Engineer: The target is a GreA/GreB family elongation factor from Comamonadaceae. Its site mixes greasy side chains with acidic residues and exposed backbone, so a binder has to cover hydrophobic surface without leaving polar groups stranded. Here is where we start.

Target: MASLSYAERTLTQLDVARLSRRLPNDKSSPLVDWLDEATVVEATQVPDDLITMNSLFMVEDLQSGETKNIKICYPESADPAHGNISVLSPVGASFLGRRVGETVVWRSPQGKEHSALVKQVLFQPEACGDYAL

Starting minibinder: SEDEKILAFYIGYFEAKLKILEKVKGRTAKVDAMIAALKVAINHLKKYLAALKEGKKPKKPMEATLAYMEFMTDSVKSVLKKLQ

The predicted pose of the binder on its target:
């Protein structure tokens, strides 16, 4: 479905490289629909409100008004019950590369459409100076 | 300050968990990913603590940093439970 890929995304060069290596092994991910069209930035140019790989962020569910904390991760770290959401899943692919203030829409495994507002980035690896700088 | 004590506690806690995970025989990709995540968390918290001790204002508010520490705590506990 093209609905998950129609909004512009911004990714770091490192995240694109890592995801590109992963995608040949999982062609069912919605990520394949938009990854090649994402805007790519260097780590030093990453806005601090951008959802990057391994970012922790808070969203507001627009139907219930409830907030949730989510971390976008690679599949091996996935633990949905504790908010660790695989980037290859519909949810993860919908949030990666979005910024605070954006509304994100995805479809649950049961086919139900969800929408959420990105409220805050709580931790962004690139904003921490210790692993890139 | 109270924030400095909280940060010091979590740094020590995560360092202890990192030590345990680094000794796991036959480490899986999930364990390796948690080790990497803990190293990032520890480094971030140490920089945060240093900034507070110098009277500087860290980029993220303490509320966000507390949420991060709690999230990482739940994550590492989940990984450790699965190793038993």
């Amino acid at each position: 479905m093209a609905s998950l890929s129609y909004a512009e995304r911004t990714l770091t060069q490192l995240d694109v490289a890592r995801l590109s290596r992963r995608l040949p092994n999982d062609k069912s991910s919605p990520l394949v629909d938009w990854l090649d069209e994402a805007t790519v930035v260097e780590a030093t140019q990453v806005p601090d409100d951008l959802i990057t790989m391994n970012s922790l962020f808070m969203v507001e569910d627009l139907q219930s008004g409830e907030t949730k904390n989510i971390k976008i991760c690679y599949p091996e770290s996935a633990d949905p019950a504790h908010g660790n959401i695989s980037v290859l899943s519909p949810v993860g692919a919908s949030f990666l590369g979005r910024r605070v203030g954006e509304t994100v829409v995805w479809r649950s495994p049961q086919g139900k459409e969800h929408s959420a507002l990105v409220k805050q980035v709580l931790f962004q690896p690139e904003a921490c100076g210790d692993y890139a700088l | 300050s109270e924030d400095e004590k909280i940060l010091a506690f979590y740094i020590g806690y995560f360092e202890a968990k990192l030590k345990i995970l680094e000794k796991v025989k036959g480490r899986t990709a999930k364990v390796d990913a948690m080790i990497a995540a803990l190293k990032v968390a520890i480094n971030h918290l140490k920089k945060y603590l240093a900034a507070l001790k110098e009277g500087k204002k860290p980029k993220k508010p303490m509320e966000a940093t507390l949420a991060y520490m709690e999230f990482m705590t739940d994550s590492v506990k989940s990984v450790l439970k699965k190793l038993q």

Analyst: All structures and binding outcomes here are computed predictions, not measurements. The binder meets the target with its second and third helices and the loop between them. Each trial makes one replacement in the baseline, the best design so far.

Engineer: Will F71S let the binder engage the target more strongly?

Analyst: No, far less strongly, by prediction. Binder Phe71, on helix 3, lies against the target's Leu56, Lys71, His82, Gly83 and Asn84. With serine there is no reliable bound structure, probably because so small a side chain cannot cover that surface.

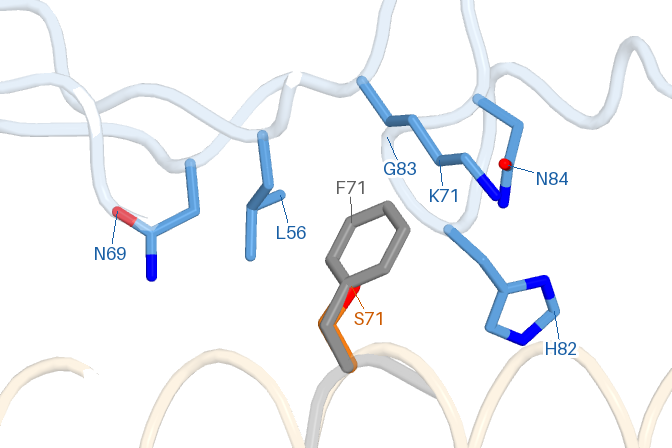
F71S overlaid on the earlier pose, with the old side chain gray, the new one orange and target residues, including Leu56, Lys71 and Asn84, blue. Each close-up shows one of several predicted models, with close polar atoms joined by dashes; the discussion ignores those that don't recur across predictions.

Engineer: Gain, loss or no change from K30V?

Analyst: A large predicted loss. Binder Lys30, on helix 2, hydrogen-bonds to the backbone of target Glu76 and Ala78. Valine is short and has no side-chain donor, which may explain why the variant finds no convincing placement.

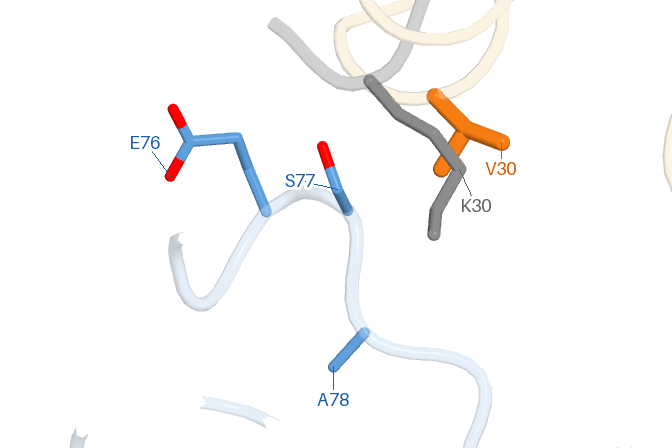
K30V beside target Glu76, Ser77 and Ala78.

Engineer: Where does the K30I variant land relative to the baseline?

Analyst: Far below it in the predictions, again without a dependable pose. Isoleucine adds a carbon over valine but still cannot replace lysine's hydrogen bonds. Hydrophobic bulk seems a poor match for this stretch of target backbone.

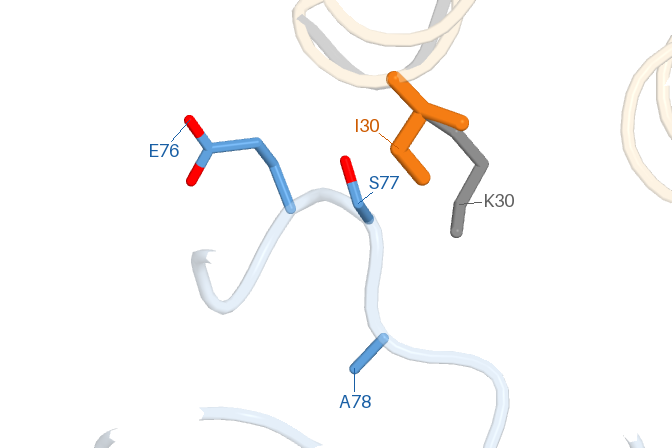
K30I overlaid on the earlier pose, near target Glu76, Ser77 and Ala78.

Engineer: How would binding shift if the binder took on A64G?

Analyst: It would likely weaken sharply, and the modelled complex becomes uncertain. Binder Ala64 rests its methyl group on target Leu122. Glycine removes that group and tends to loosen helices, so either packing or the stability of helix 3 could be responsible.

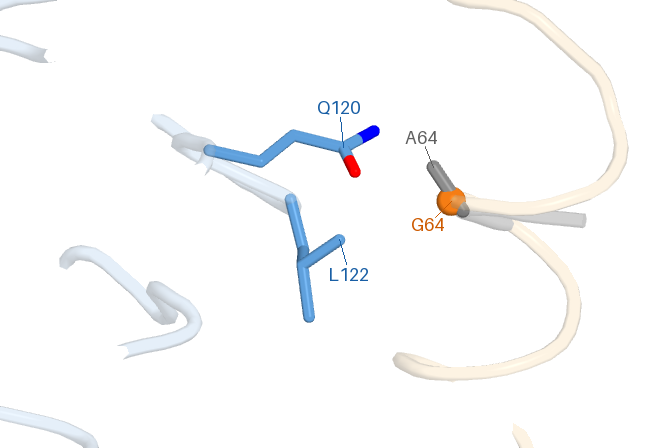
A64G beside target Gln120 and Leu122.

Engineer: Will Y68H give a stronger grip on the target?

Analyst: No, the predicted grip is much weaker, with no trustworthy pose. Binder Tyr68, one helical turn beyond Ala64, sits against target Leu56 and Phe123. Histidine keeps a ring, but a smaller, more polar one that presumably suits these hydrophobic partners less well.

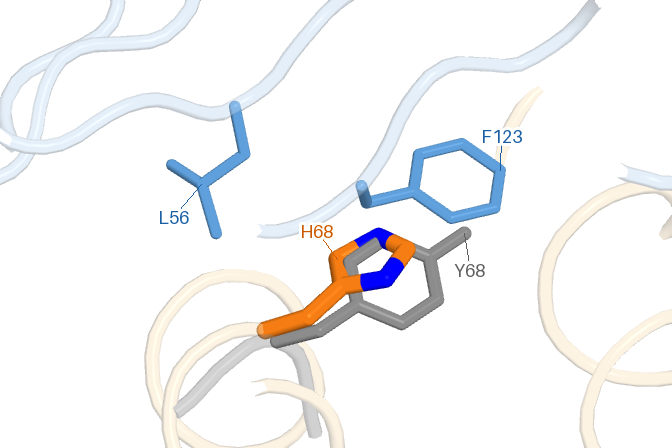
Y68H overlaid on the earlier pose, near target Leu56 and Phe123.

Engineer: Is Y68D a gain, a loss or no change?

Analyst: A heavy computed loss, and the binder's placement is unresolved. Aspartate gives up the ring and offers a charge to target Leu56 and Phe123. Neither could compensate a carboxylate for losing its surrounding water.

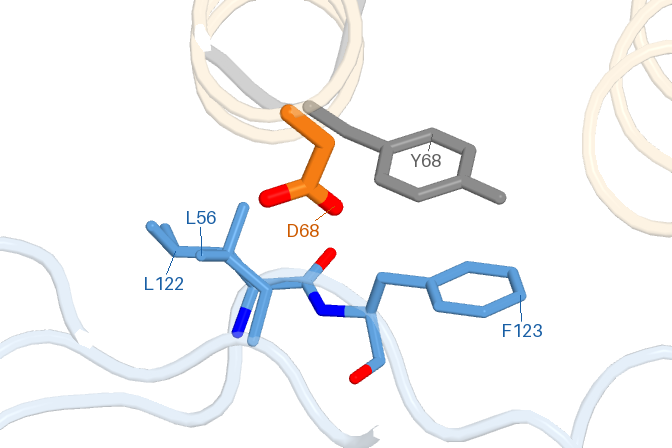
Y68D overlaid on the earlier pose, near target Leu56, Leu122 and Phe123.

Engineer: Where does D74N land against the baseline?

Analyst: Above it in predicted binding, so D74N enters the baseline. Neither aspartate nor asparagine at this helix 3 position keeps a steady contact with the target, so contacts don't explain the gain. Removing a negative charge might help near a site containing several acidic residues, but that is conjecture.

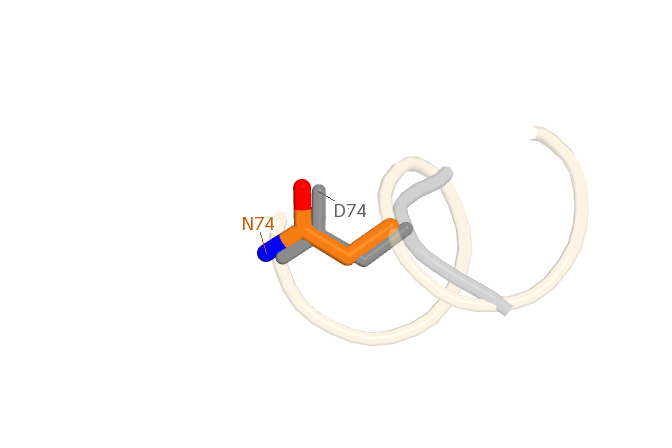
D74N, with no target residue close enough to be drawn.

Engineer: How would binding respond to A37K?

Analyst: It would likely weaken a great deal. Binder Ala37, on helix 2, only grazes target Lys71 and Leu133. The new lysine lies against target Asp130 and forms a salt bridge with it, but the binder sits in a different pose. The long side chain may not fit the original arrangement, and an attractive charge pair need not improve the whole interface.

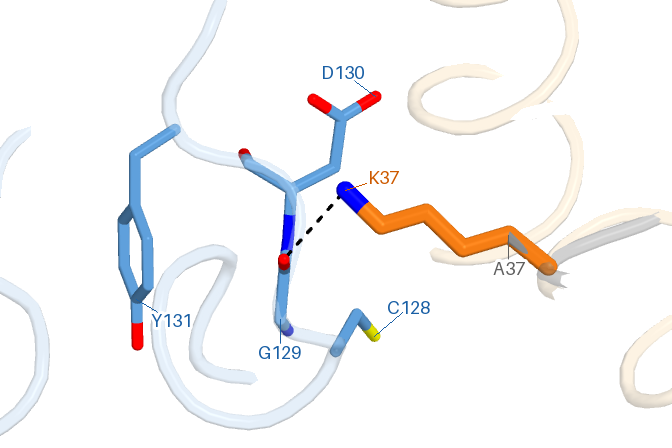
A37K with the old binder overlaid on the new pose, near target Cys128, Asp130 and Tyr131.

Engineer: Will Y68Q make the binder hold on more tightly?

Analyst: No, it is predicted to hold far more weakly, and no clear pose emerges. Glutamine is neutral and longer than aspartate, so charge alone cannot explain the losses here. All three replacements suggest that target Leu56 and Phe123 favor tyrosine's broad aromatic face.

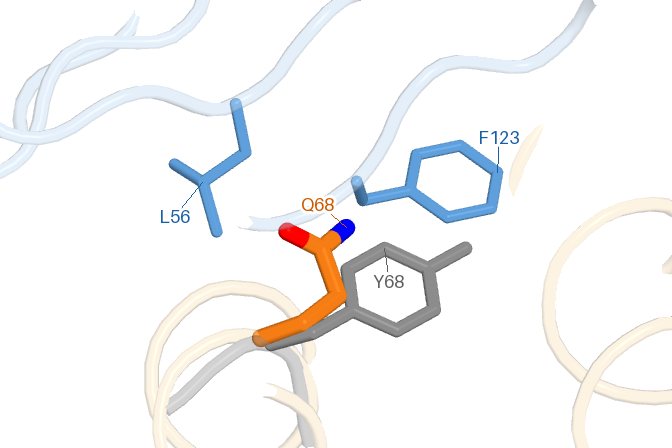
Y68Q overlaid on the earlier pose, near target Leu56 and Phe123.

Engineer: Gain, loss or no change from A29P?

Analyst: Essentially no predicted change, so the baseline keeps alanine. Binder Ala29 leans on target Glu76, and proline does too. Proline often disrupts helices, but it is easier to accommodate near their beginning, which may apply here in helix 2.

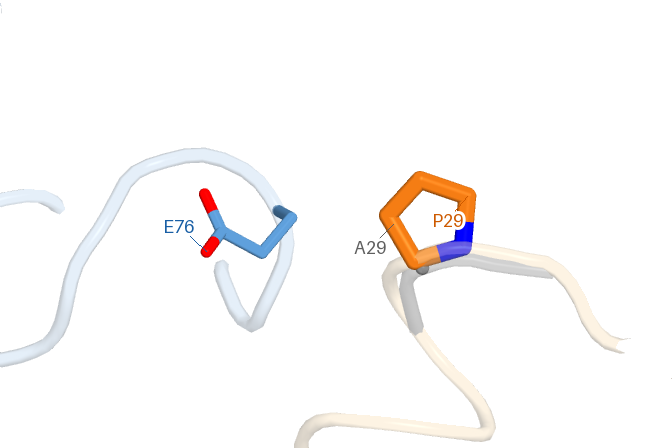
A29P beside target Glu76.

Engineer: Where does K30R stand relative to the baseline?

Analyst: On par in the predictions, so lysine stays. Arginine keeps the hydrogen bond to the backbone of target Ala78, though not the one to Glu76. Taken with valine and isoleucine, this suggests that the position needs a long, positively charged donor, with some freedom in how it bonds.

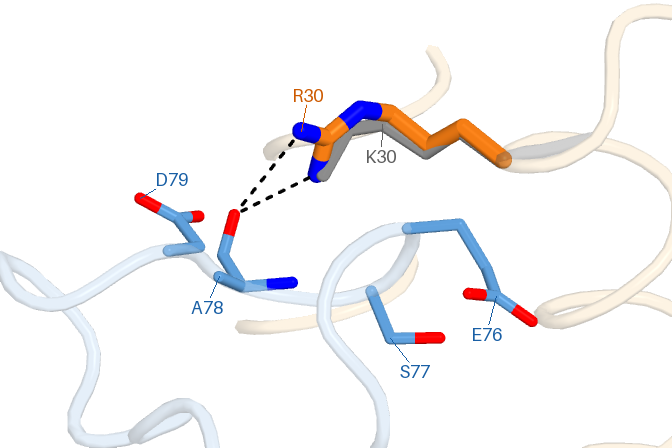
K30R beside target Glu76, Ser77, Ala78 and Asp79.

Engineer: How would binding shift with F71L?

Analyst: It would likely fall steeply, leaving no credible bound arrangement. Leucine is hydrophobic, but branched where phenylalanine is flat. The target surface around Leu56, Lys71 and Gly83 apparently selects for shape, and greasiness alone is not enough.

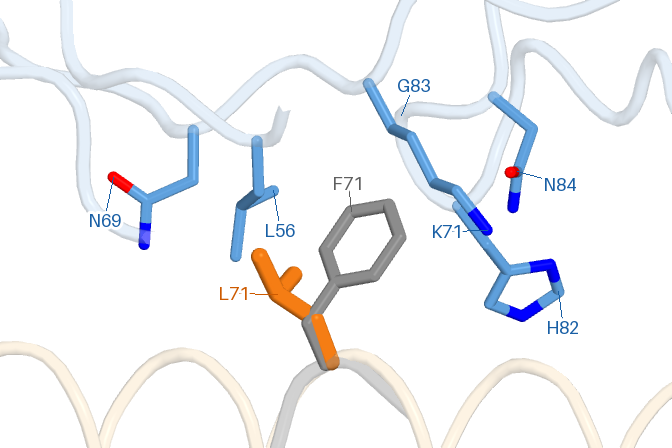
F71L overlaid on the earlier pose, near target Leu56, Lys71, Gly83 and Asn84.

Engineer: Will A64V let the binder engage more strongly?

Analyst: No, about as strongly, by prediction, and alanine is retained. Valine meets target Leu122 as alanine does, while farther along, binder Ser78 picks up contact with target His82. Given the glycine result, a small nonpolar side chain seems useful at binder position 64, with no evident reward for extra bulk.

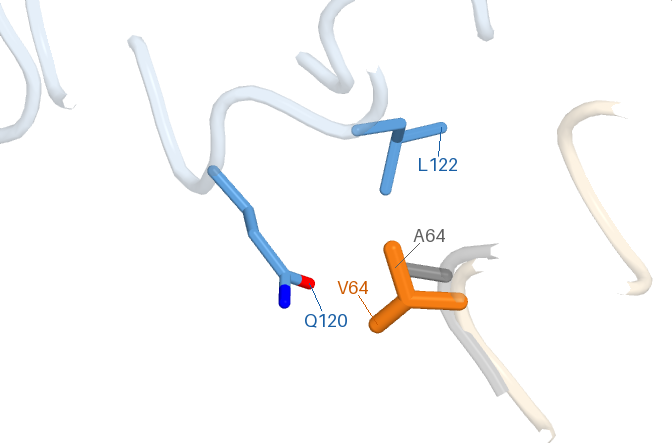
A64V beside target Gln120 and Leu122.

Engineer: Does F71D bring a gain, a loss or no change?

Analyst: A large computed loss, with the docking left uncertain. Aspartate might seem a natural partner for target Lys71, but it sacrifices the ring that also covers target Leu56 and Gly83. Any charge attraction is apparently too little to make up for that.

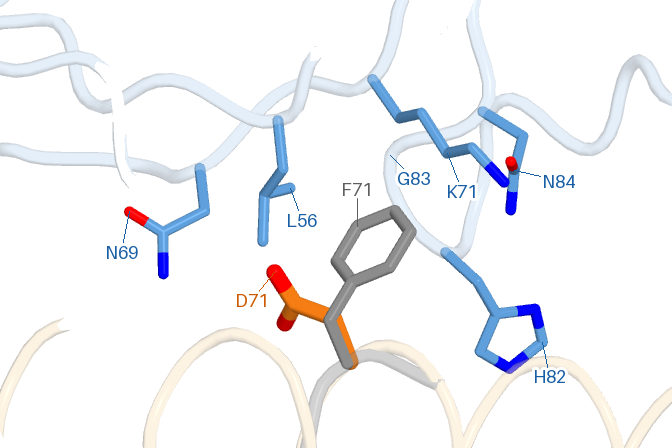
F71D overlaid on the earlier pose, near target Leu56, Lys71, Gly83 and Asn84.

Engineer: Where does the M72G variant land?

Analyst: Far below the baseline in predicted binding, with no settled pose. Binder Met72 only brushes target Lys71, so direct contact hardly accounts for the drop. Glycine may destabilize helix 3 right beside binder Phe71, or remove packing within the binder itself.

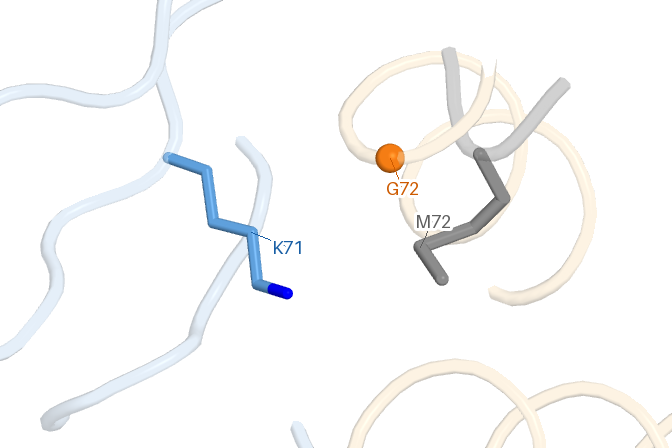
M72G overlaid on the earlier pose, near target Lys71.

Engineer: What would happen to binding if the binder took on A36L?

Analyst: It would probably not shift, and the baseline stands. Binder Ala36, on helix 2, skims target Leu133, while leucine makes no lasting target contact. A bigger hydrophobic side chain offers little unless it points toward something it can cover.

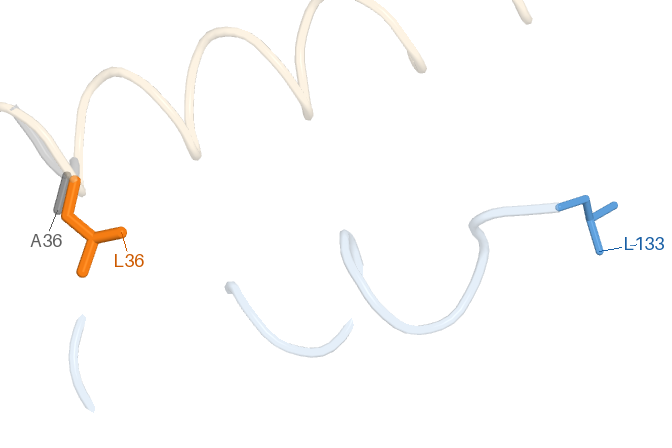
A36L beside target Leu133.

Engineer: Will N43M strengthen the engagement?

Analyst: No, predicted binding is about the same, so asparagine remains. Both side chains make only glancing contact with target Cys128. This helix 2 position appears to lie at the rim, where polar and nonpolar residues can serve equally.

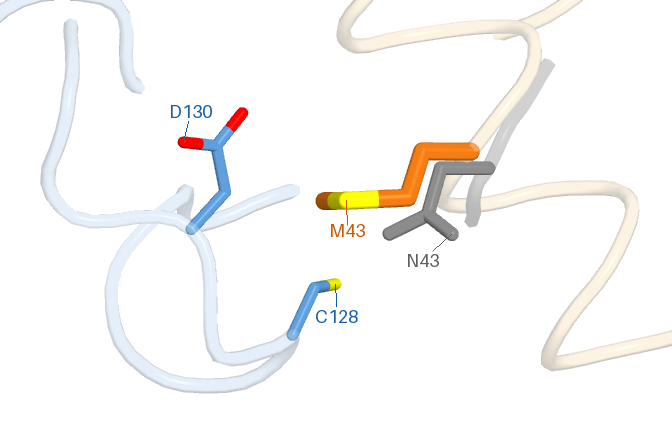
N43M beside target Cys128 and Asp130.

Engineer: Gain, loss or no change from K60Y?

Analyst: A predicted gain, and K60Y joins D74N in the baseline. Binder Lys60, in the loop before helix 3, hydrogen-bonds to the backbone of target Val121. Tyrosine instead bonds to the backbone of target Gln124 and nestles against Leu122, Phe123 and Cys128. Binder Lys59 also gains a salt bridge with target Asp48. Tyrosine plausibly suits the spot because it covers hydrophobic surface while still supplying a hydrogen bond.

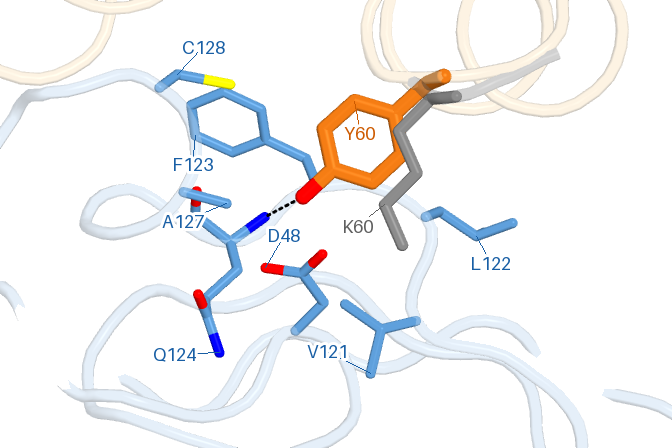
K60Y among target Asp48, Val121, Leu122, Phe123, Gln124 and Cys128.

Engineer: Where does F71H land relative to the baseline?

Analyst: On par by prediction, so phenylalanine stays. Histidine still lies against target Leu56, Lys71 and Gly83. It loses phenylalanine's contacts with target Asn69 and His82, but hydrogen-bonds to Asn84. Since serine, leucine and aspartate all fare badly, a flat ring looks like the requirement. Histidine does not serve at binder position 68, perhaps because the partners there offer it no such polar contact.

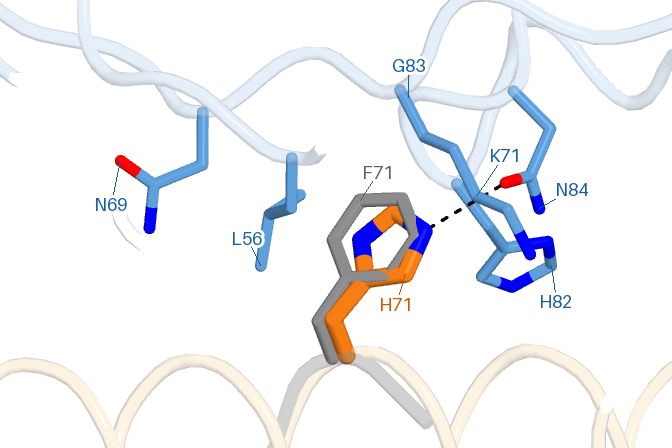
F71H among target Leu56, Asn69, Lys71, His82, Gly83 and Asn84.

Engineer: Which design comes out best overall?

Analyst: The one carrying D74N+K60Y. Its predicted binding is far better than the starting design's, and its interface is modelled with confidence.

Final minibinder: SEDEKILAFYIGYFEAKLKILEKVKGRTAKVDAMIAALKVAINHLKKYLAALKEGKKPKYPMEATLAYMEFMTNSVKSVLKKLQ

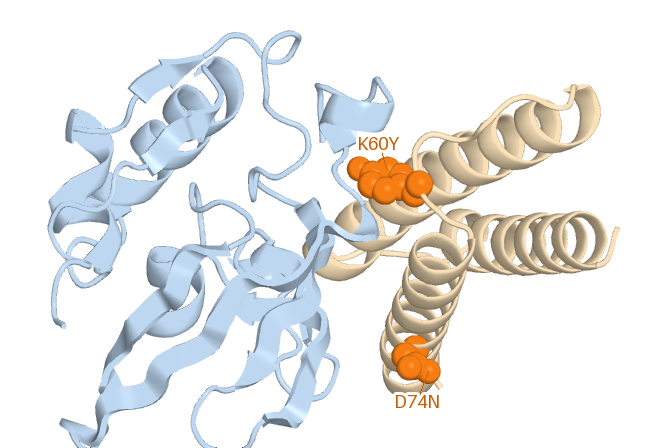
The final complex, with the target pale blue, the binder pale orange and the side chains that differ from the start as orange spheres.

Engineer: So what does this target want from a binder?

Analyst: The predictions favor aromatic side chains at three binder positions. Tyr68 covers target Leu56 and Phe123. Position 71 needs a flat ring, phenylalanine or histidine, against target Leu56, Lys71 and Gly83. Tyr60 extends the packing over target Leu122, Phe123 and Cys128 while bonding to backbone. They also favor lysine or arginine at binder position 30, reaching the backbone of target Ala78, and alanine or valine at 64, against target Leu122. Asparagine is preferred to aspartate at binder position 74, for reasons the contacts leave open.

Other modelled contacts surround these, though no replacement tests them. Binder Val40 and His44 meet target Phe123, and binder Lys47 bonds to the backbone of target Cys128. Binder Lys59 pairs with target Asp48, while binder Ser75 and Ser78 hydrogen-bond to target Asn84 and Asp79, respectively.

On the binder, the predictions argue against smaller polar residues at 68, losing the ring at 71, branched hydrophobic residues at 30, glycine at 64 or 72, and lysine at 37, even with its salt bridge. The replacements tried at 29, 36 and 43 are tolerated but bring no predicted benefit.